Biochemist: How does this 67-residue minibinder sit on its target, a bacterial molybdopterin cofactor biosynthesis MoaD-related C-terminal domain-containing protein?

Starting design: SSREEALVRILKRILVLGLDADPEDAERAAREIVRDPDSEIARIVARNLPPEALREFEEFLREARAQ

Target: MENPMRHIVREMRGIPFFLLREYLEELGGKAVSDDRVEGSGWSVRLTRMEPFRLGSLSVGQTCLEIEIEENQADEFMERFSMKTLRAGA

This is the structural model for those sequences.
């Protein structure tokens, strides 16, 4: 019986693409291609989206598609969220 | 001025690395913030920066206001 997997989609605004990969590597991942990081029991695909506007700034936006074992999903997302904290959050 | 340009360079780096901002937009926003630290763009930036970058940004705002 395979472990149940959770699929999570997050749109990350204002965080550089390379830094999102670095955060995922710090969580135990390895970049297997330019747009994919894999760890034990999880995989994340990163897709560049159209920029969005913050006032006069055009800032980057990256979509993360996360496949992760259910039994670690909450802890993984908590640790990832801590790395991506913003002052207004 | 030389001081103004140094501040603009540092703020531009904060915007590019802290917000993934387009470099040309970041330079223009940095100039606006140096000239008007109480501008709407300065408030928008402060609300969106990660903690370490926000700390550095707030130090620059304090210095800009003192001048």
């Amino acid at each position: 019986m395979e472990n149940p997997m959770r699929h999570i989609v997050r749109e990350m605004r204002g965080i550089p693409f390379f830094l999102l990969r670095e955060y995922l590597e710090e969580l135990g991942g390895k970049a297997v291609s330019d747009d994919r990081v894999e760890g034990s029991g999880w995989s994340v695909r990163l897709t560049r989206m159209e920029p969005f506007r913050l006032g006069s700034l055009s800032v980057g936006q990256t979509c993360l598609e996360i496949e992760i074992e259910e039994n670690q999903a909450d802890e993984f997302m908590e640790r990832f969220s801590m790395k991506t904290l913003r002052a207004g959050a | 001025s030389s001081r103004e340009e140094a501040l603009v360079r540092i703020l531009k780096r904060i915007l590019v690395l802290g917000l993934d901002a387009d470099p040309e937009d970041a330079e223009r926003a940095a100039r606006e913030i140096v000239r008007d630290p109480d501008s709407e763009i300065a408030r928008i930036v402060a609300r969106n920066l990660p903690p370490e970058a926000l700390r550095e940004f707030e130090e620059f705002l304090r210095e800009a206001r003192a001048q």

Structural biologist: All structures and binding effects here are computed, not measured. Binder loop residues D20 and D22 form backbone hydrogen bonds with target G60 and S58, and binder D25 makes a salt bridge to target R53. Binder A29 and I41 rest on target L57, I44 and N48 on target L54, while binder L49 and L54 meet target A87.

Biochemist: What does the binder mutation E52G do?

Structural biologist: E52, in helix 4, has no lasting target contact. The mutant is predicted to bind more tightly and becomes the parent sequence. Glycine adds no contact and binder L54 leaves target A87, so the contacts don't explain the gain.

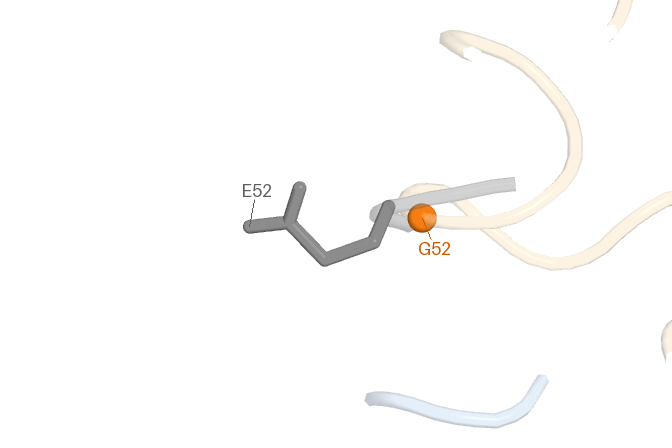
E52G, with no target residue near enough to draw; close-ups show old side chains gray, new ones orange and target residues blue. The close-ups each come from a single predicted structure, whose polar contacts are dashed; a bond that most other predictions lack is treated as absent in the text.

Biochemist: And A53P, next door?

Structural biologist: A53 also lacks a steady partner. Predicted binding is about unchanged, so alanine stays. Proline leans on target R86 and binder G18 gains a backbone hydrogen bond to it, apparently without net benefit.

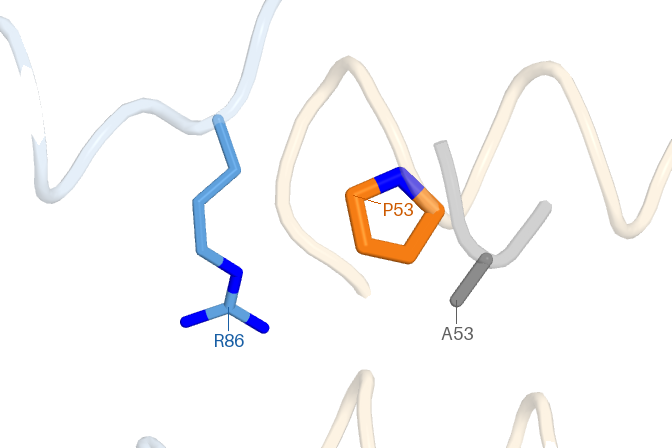
A53P beside target R86.

Biochemist: What about D25N in helix 2?

Structural biologist: D25 pairs with target R53, lies against L57 and hydrogen-bonds to the S58 backbone. The mutant is predicted to bind far more weakly. Asparagine keeps everything but the salt bridge, suggesting that the negative charge matters.

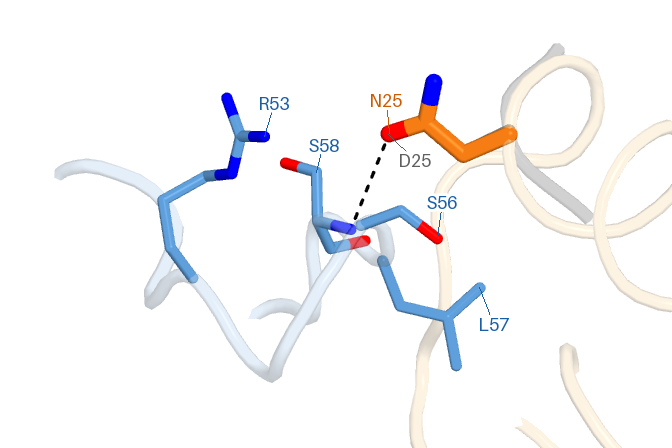
D25N with target R53, L57 and S58.

Biochemist: Suppose L17Y, I41R and A66D come together?

Structural biologist: L17 touches target F18, I41 touches target L57, and A66 has no steady partner. This mutant underperforms badly in silico, with no reliable binding arrangement. Placing a charge against hydrophobic L57 could be costly, but no single mutation can be blamed.

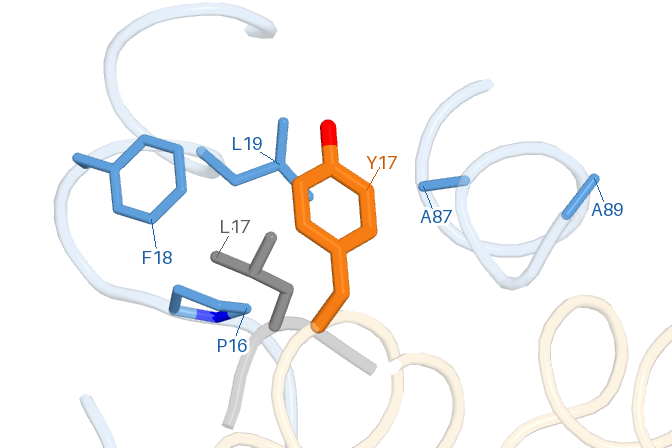
L17Y with target P16, F18 and L19.

Biochemist: How does L19F fare?

Structural biologist: Binder L19, in helix 1, rests on target L54. Weaker binding is predicted. Phenylalanine also reaches target V59, and binder A53 gains a backbone hydrogen bond with target A87, but the ring may fit less comfortably than leucine.

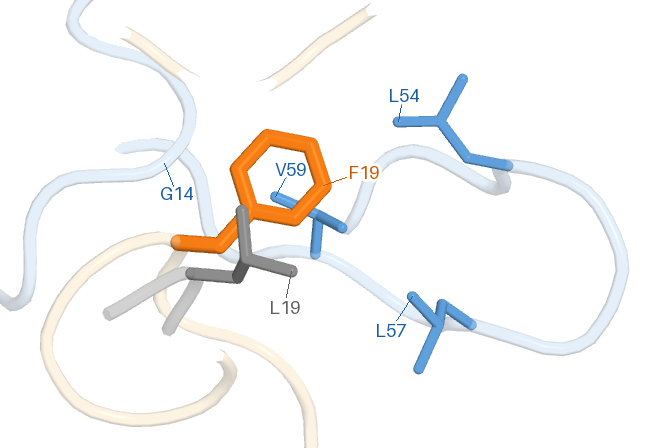
L19F with target L54 and V59.

Biochemist: And A29L?

Structural biologist: A29, in helix 2, sits against target L57. The mutant is predicted to bind much more weakly and cannot be placed with confidence. There is probably room for only a small side chain.

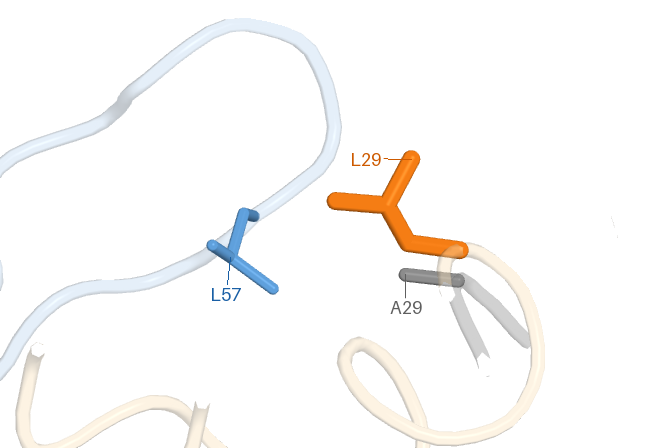
A29L beside target L57.

Biochemist: What happens with P50S?

Structural biologist: This loop proline touches target A87. The mutant performs about equally in silico and isn't kept. Serine hydrogen-bonds to the A87 backbone while binder A53 meets target G88, perhaps an even trade.

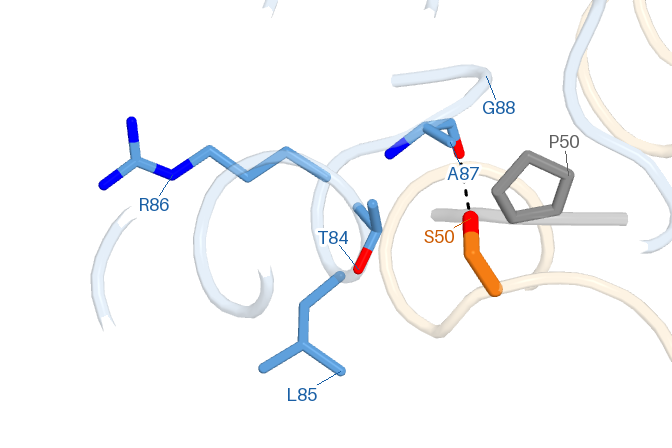
P50S with target R86, A87 and G88.

Biochemist: Back in helix 2, what about D25H?

Structural biologist: D25 holds target R53, L57 and S58. Predicted binding is far weaker, and no dependable placement emerges. Like asparagine, histidine lacks the negative charge, which likely explains both results.

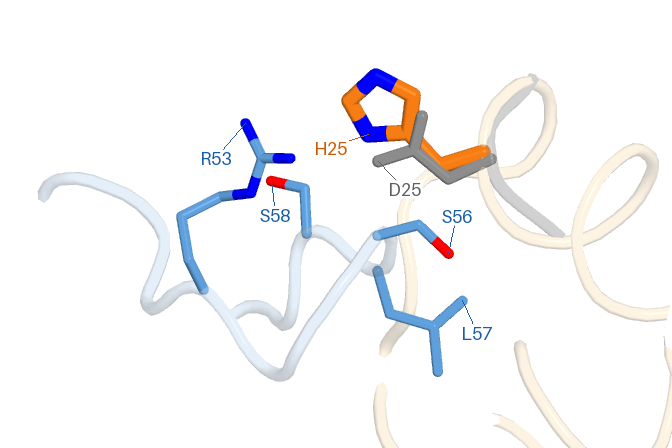
D25H with target R53, L57 and S58.

Biochemist: And the nearby D22S?

Structural biologist: D22 pairs backbone to backbone with target S58. The mutant greatly underperforms in silico. That bond survives, so the contacts leave this unexplained; aspartate may help shape the loop.

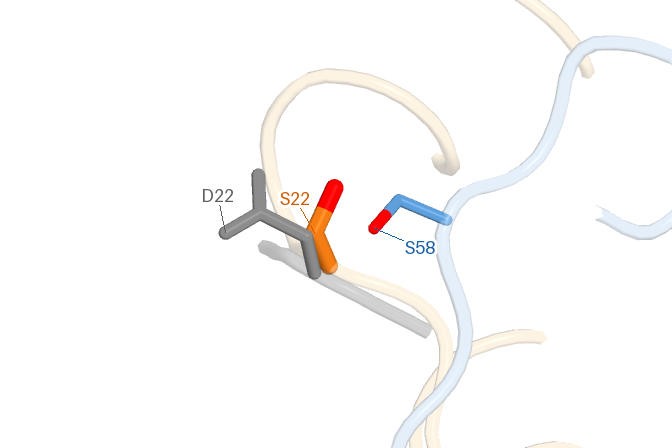
D22S beside target S58.

Biochemist: What does N48V do in helix 3?

Structural biologist: N48 lies on target L54. The mutant is expected to bind far more weakly. Valine keeps that contact and adds a backbone hydrogen bond to target R86, but binder L19 loses target L54. The branched side chain may shift the helices around it.

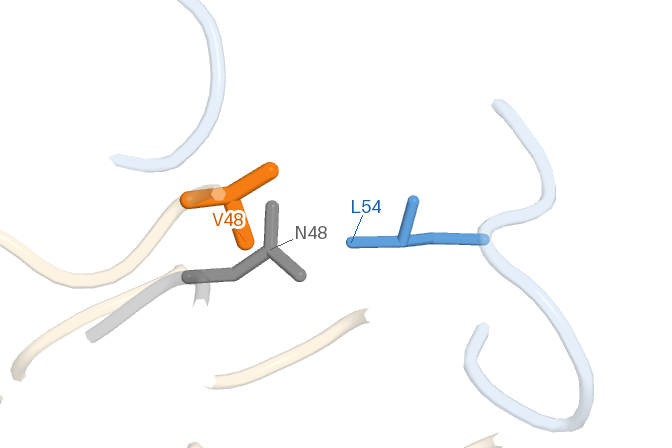
N48V beside target L54.

Biochemist: How about L17W?

Structural biologist: L17, in helix 1, meets target F18. Much weaker binding is predicted. Tryptophan still touches F18, so I suspect its bulk is hard to accommodate.

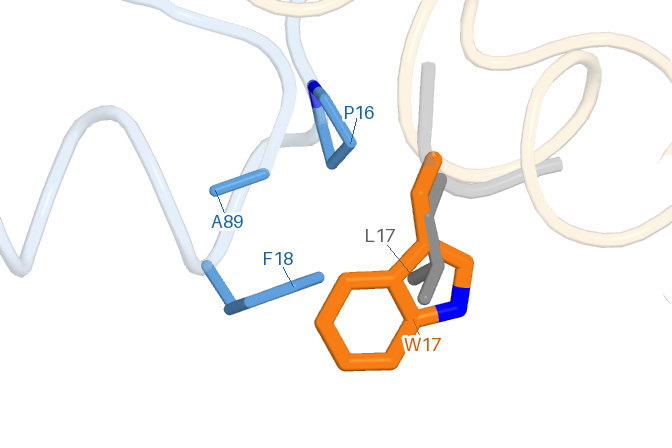
L17W with target P16, F18 and A89.

Biochemist: And going smaller, with L17V?

Structural biologist: Against the parent sequence, with leucine on target F18, this mutant underperforms in silico. Valine only grazes target G14, P16, L19 and R86, and seems too short to settle against F18.

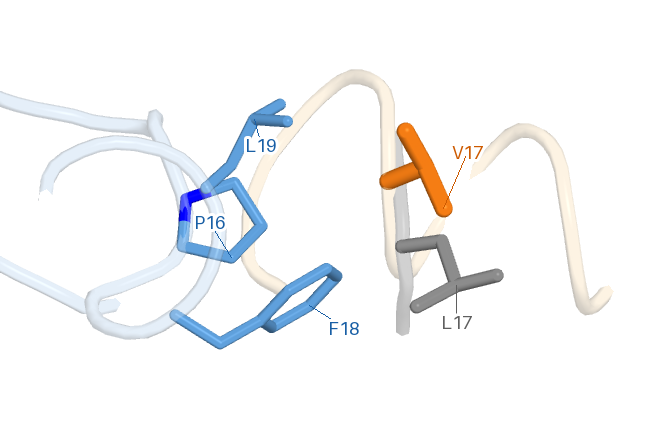
L17V with target P16, F18 and L19.

Biochemist: What about P51E?

Structural biologist: P51 begins helix 4 and just brushes target L85. The mutant is predicted to bind more weakly. Glutamate makes the same faint contact, so the cost may lie in losing proline's rigidity.

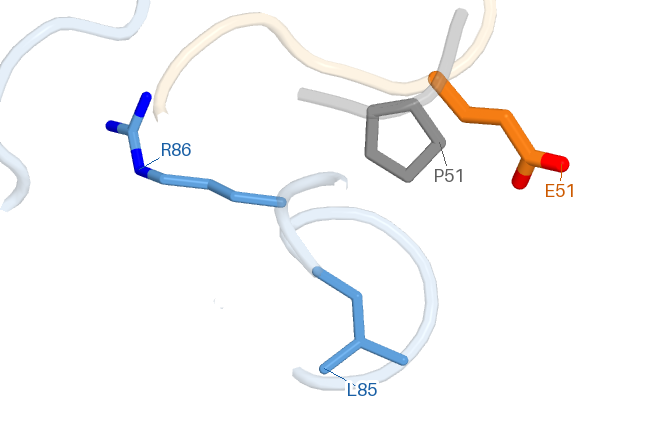
P51E with target L85 and R86.

Biochemist: What if L17M, A53P and E63R are combined?

Structural biologist: Of the old residues, only L17 has a steady partner, target F18. The mutant outperforms in silico and becomes the parent sequence. Methionine keeps F18 and adds a backbone hydrogen bond to target R86, which binder P50 now rests on and P53 grazes. Binder R63 has no steady contact. Flexible, unbranched methionine may suit the site, but the credit can't be divided.

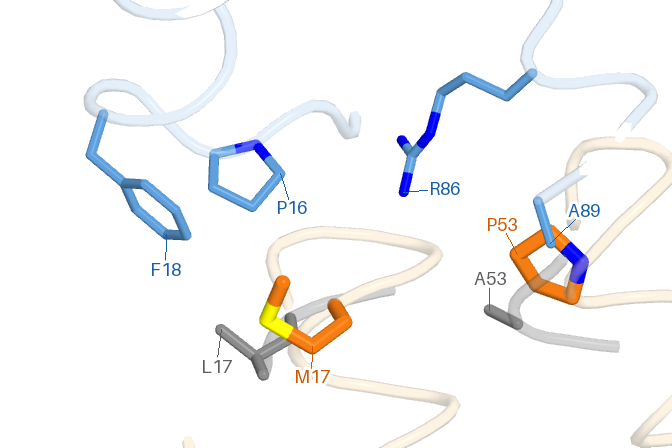
L17M and A53P with target F18 and R86.

Biochemist: From there, what does P51K do?

Structural biologist: P51 now sits against target A87. Predicted binding weakens. Lysine finds no lasting partner and binder P50 loses target R86, suggesting that P51 helps position its neighbor.

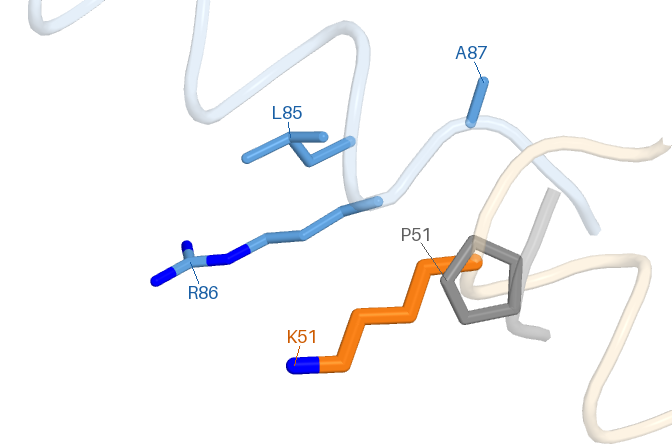
P51K with target L85, R86 and A87.

Biochemist: And L11G together with M17L and P53A?

Structural biologist: L11 has no steady contact, M17 engages target F18 and R86, and P53 skims R86. The combination underperforms in silico. Leucine keeps F18 without the hydrogen bond, and neither G11 nor A53 holds the target. The lost bond may matter, though this mutant doesn't isolate it.

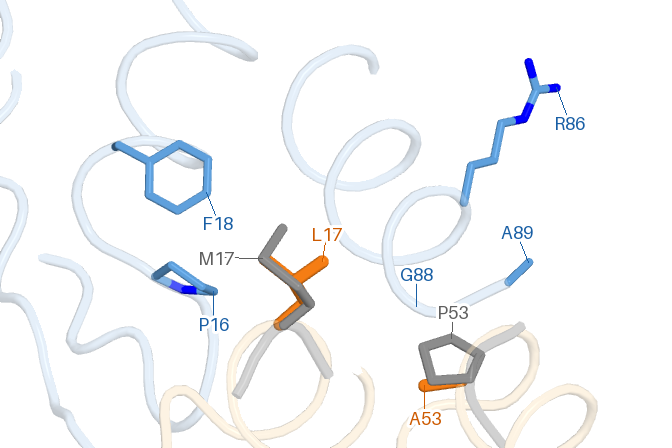
M17L and P53A with target F18 and R86.

Biochemist: How does P51D compare with the parent sequence?

Structural biologist: It replaces the proline resting on target A87, and is predicted to bind far more weakly. Aspartate makes no stable contact, and binder P50 again loses target R86. With both charges faring poorly here, the proline ring is probably what counts.

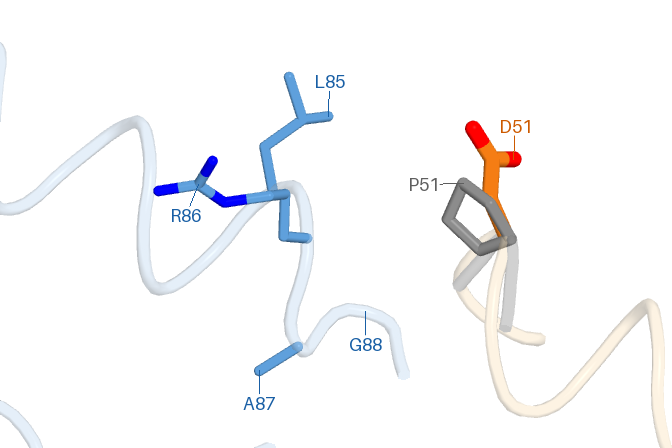
P51D with target R86 and A87.

Biochemist: What about L11G alone?

Structural biologist: L11, in helix 1, has no regular contact with the target. Tighter binding is predicted, and this becomes the parent sequence. Glycine has no partner either, but binder G18 gains a backbone hydrogen bond to target R86, perhaps through a small helix adjustment. That points to the reversions at 17 and 53 as the trouble in the earlier combination.

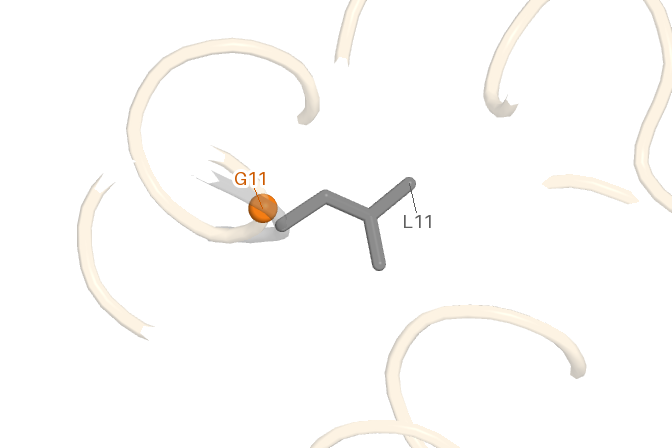
L11G, with no target residue close enough to show.

Biochemist: And L19Y?

Structural biologist: Binder L19 still lies on target L54. The mutant underperforms sharply in silico. Tyrosine touches target G14, L54 and V59, but binder M17 loses its bond to target R86, and P50 and P51 come off target R86 and A87. As with phenylalanine, the ring may be too large, here apparently dislodging contacts elsewhere.

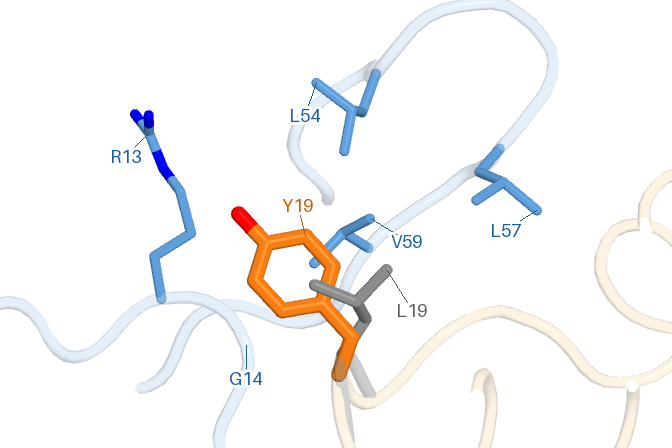
L19Y with target G14, L54 and V59.

Biochemist: Which design comes out best overall?

Structural biologist: The one carrying L11G, L17M, E52G, A53P and E63R, which is predicted to bind far more tightly than the start.

Final design: SSREEALVRIGKRILVMGLDADPEDAERAAREIVRDPDSEIARIVARNLPPGPLREFEEFLRRARAQ

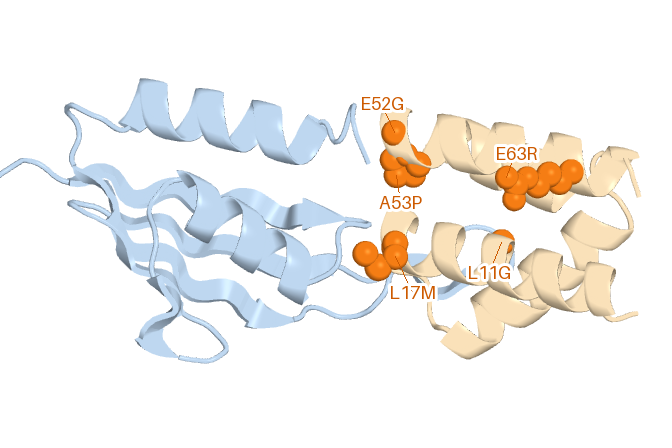
The final complex, target pale blue and binder pale orange, with side chains that differ from the start as orange spheres.

Biochemist: So what does this target want from a binder?

Structural biologist: The predictions favor a binder loop whose D20 and D22 pair with the backbone of target G60 and S58, followed by a negatively charged D25 facing target R53. Target L57 is covered by binder L15, a small A29 and I41, and target L54 by binder L19, I44 and N48. Against target F18, position 17 does best with a medium-sized hydrophobic side chain, methionine in the best design.

They also favor holding the target's tail, R86 to A89, through backbone hydrogen bonds from binder M17, G18 and G52, a bond from R55, and packing by prolines 50, 51 and 53, with the clearest case for P51. Glycine at 11 helps, apparently indirectly. The things to avoid in the binder are aromatic rings at 17 or 19, valine at 17 or 48, bulk at 29, serine at 22, a charge at 51 and loss of the charge at 25.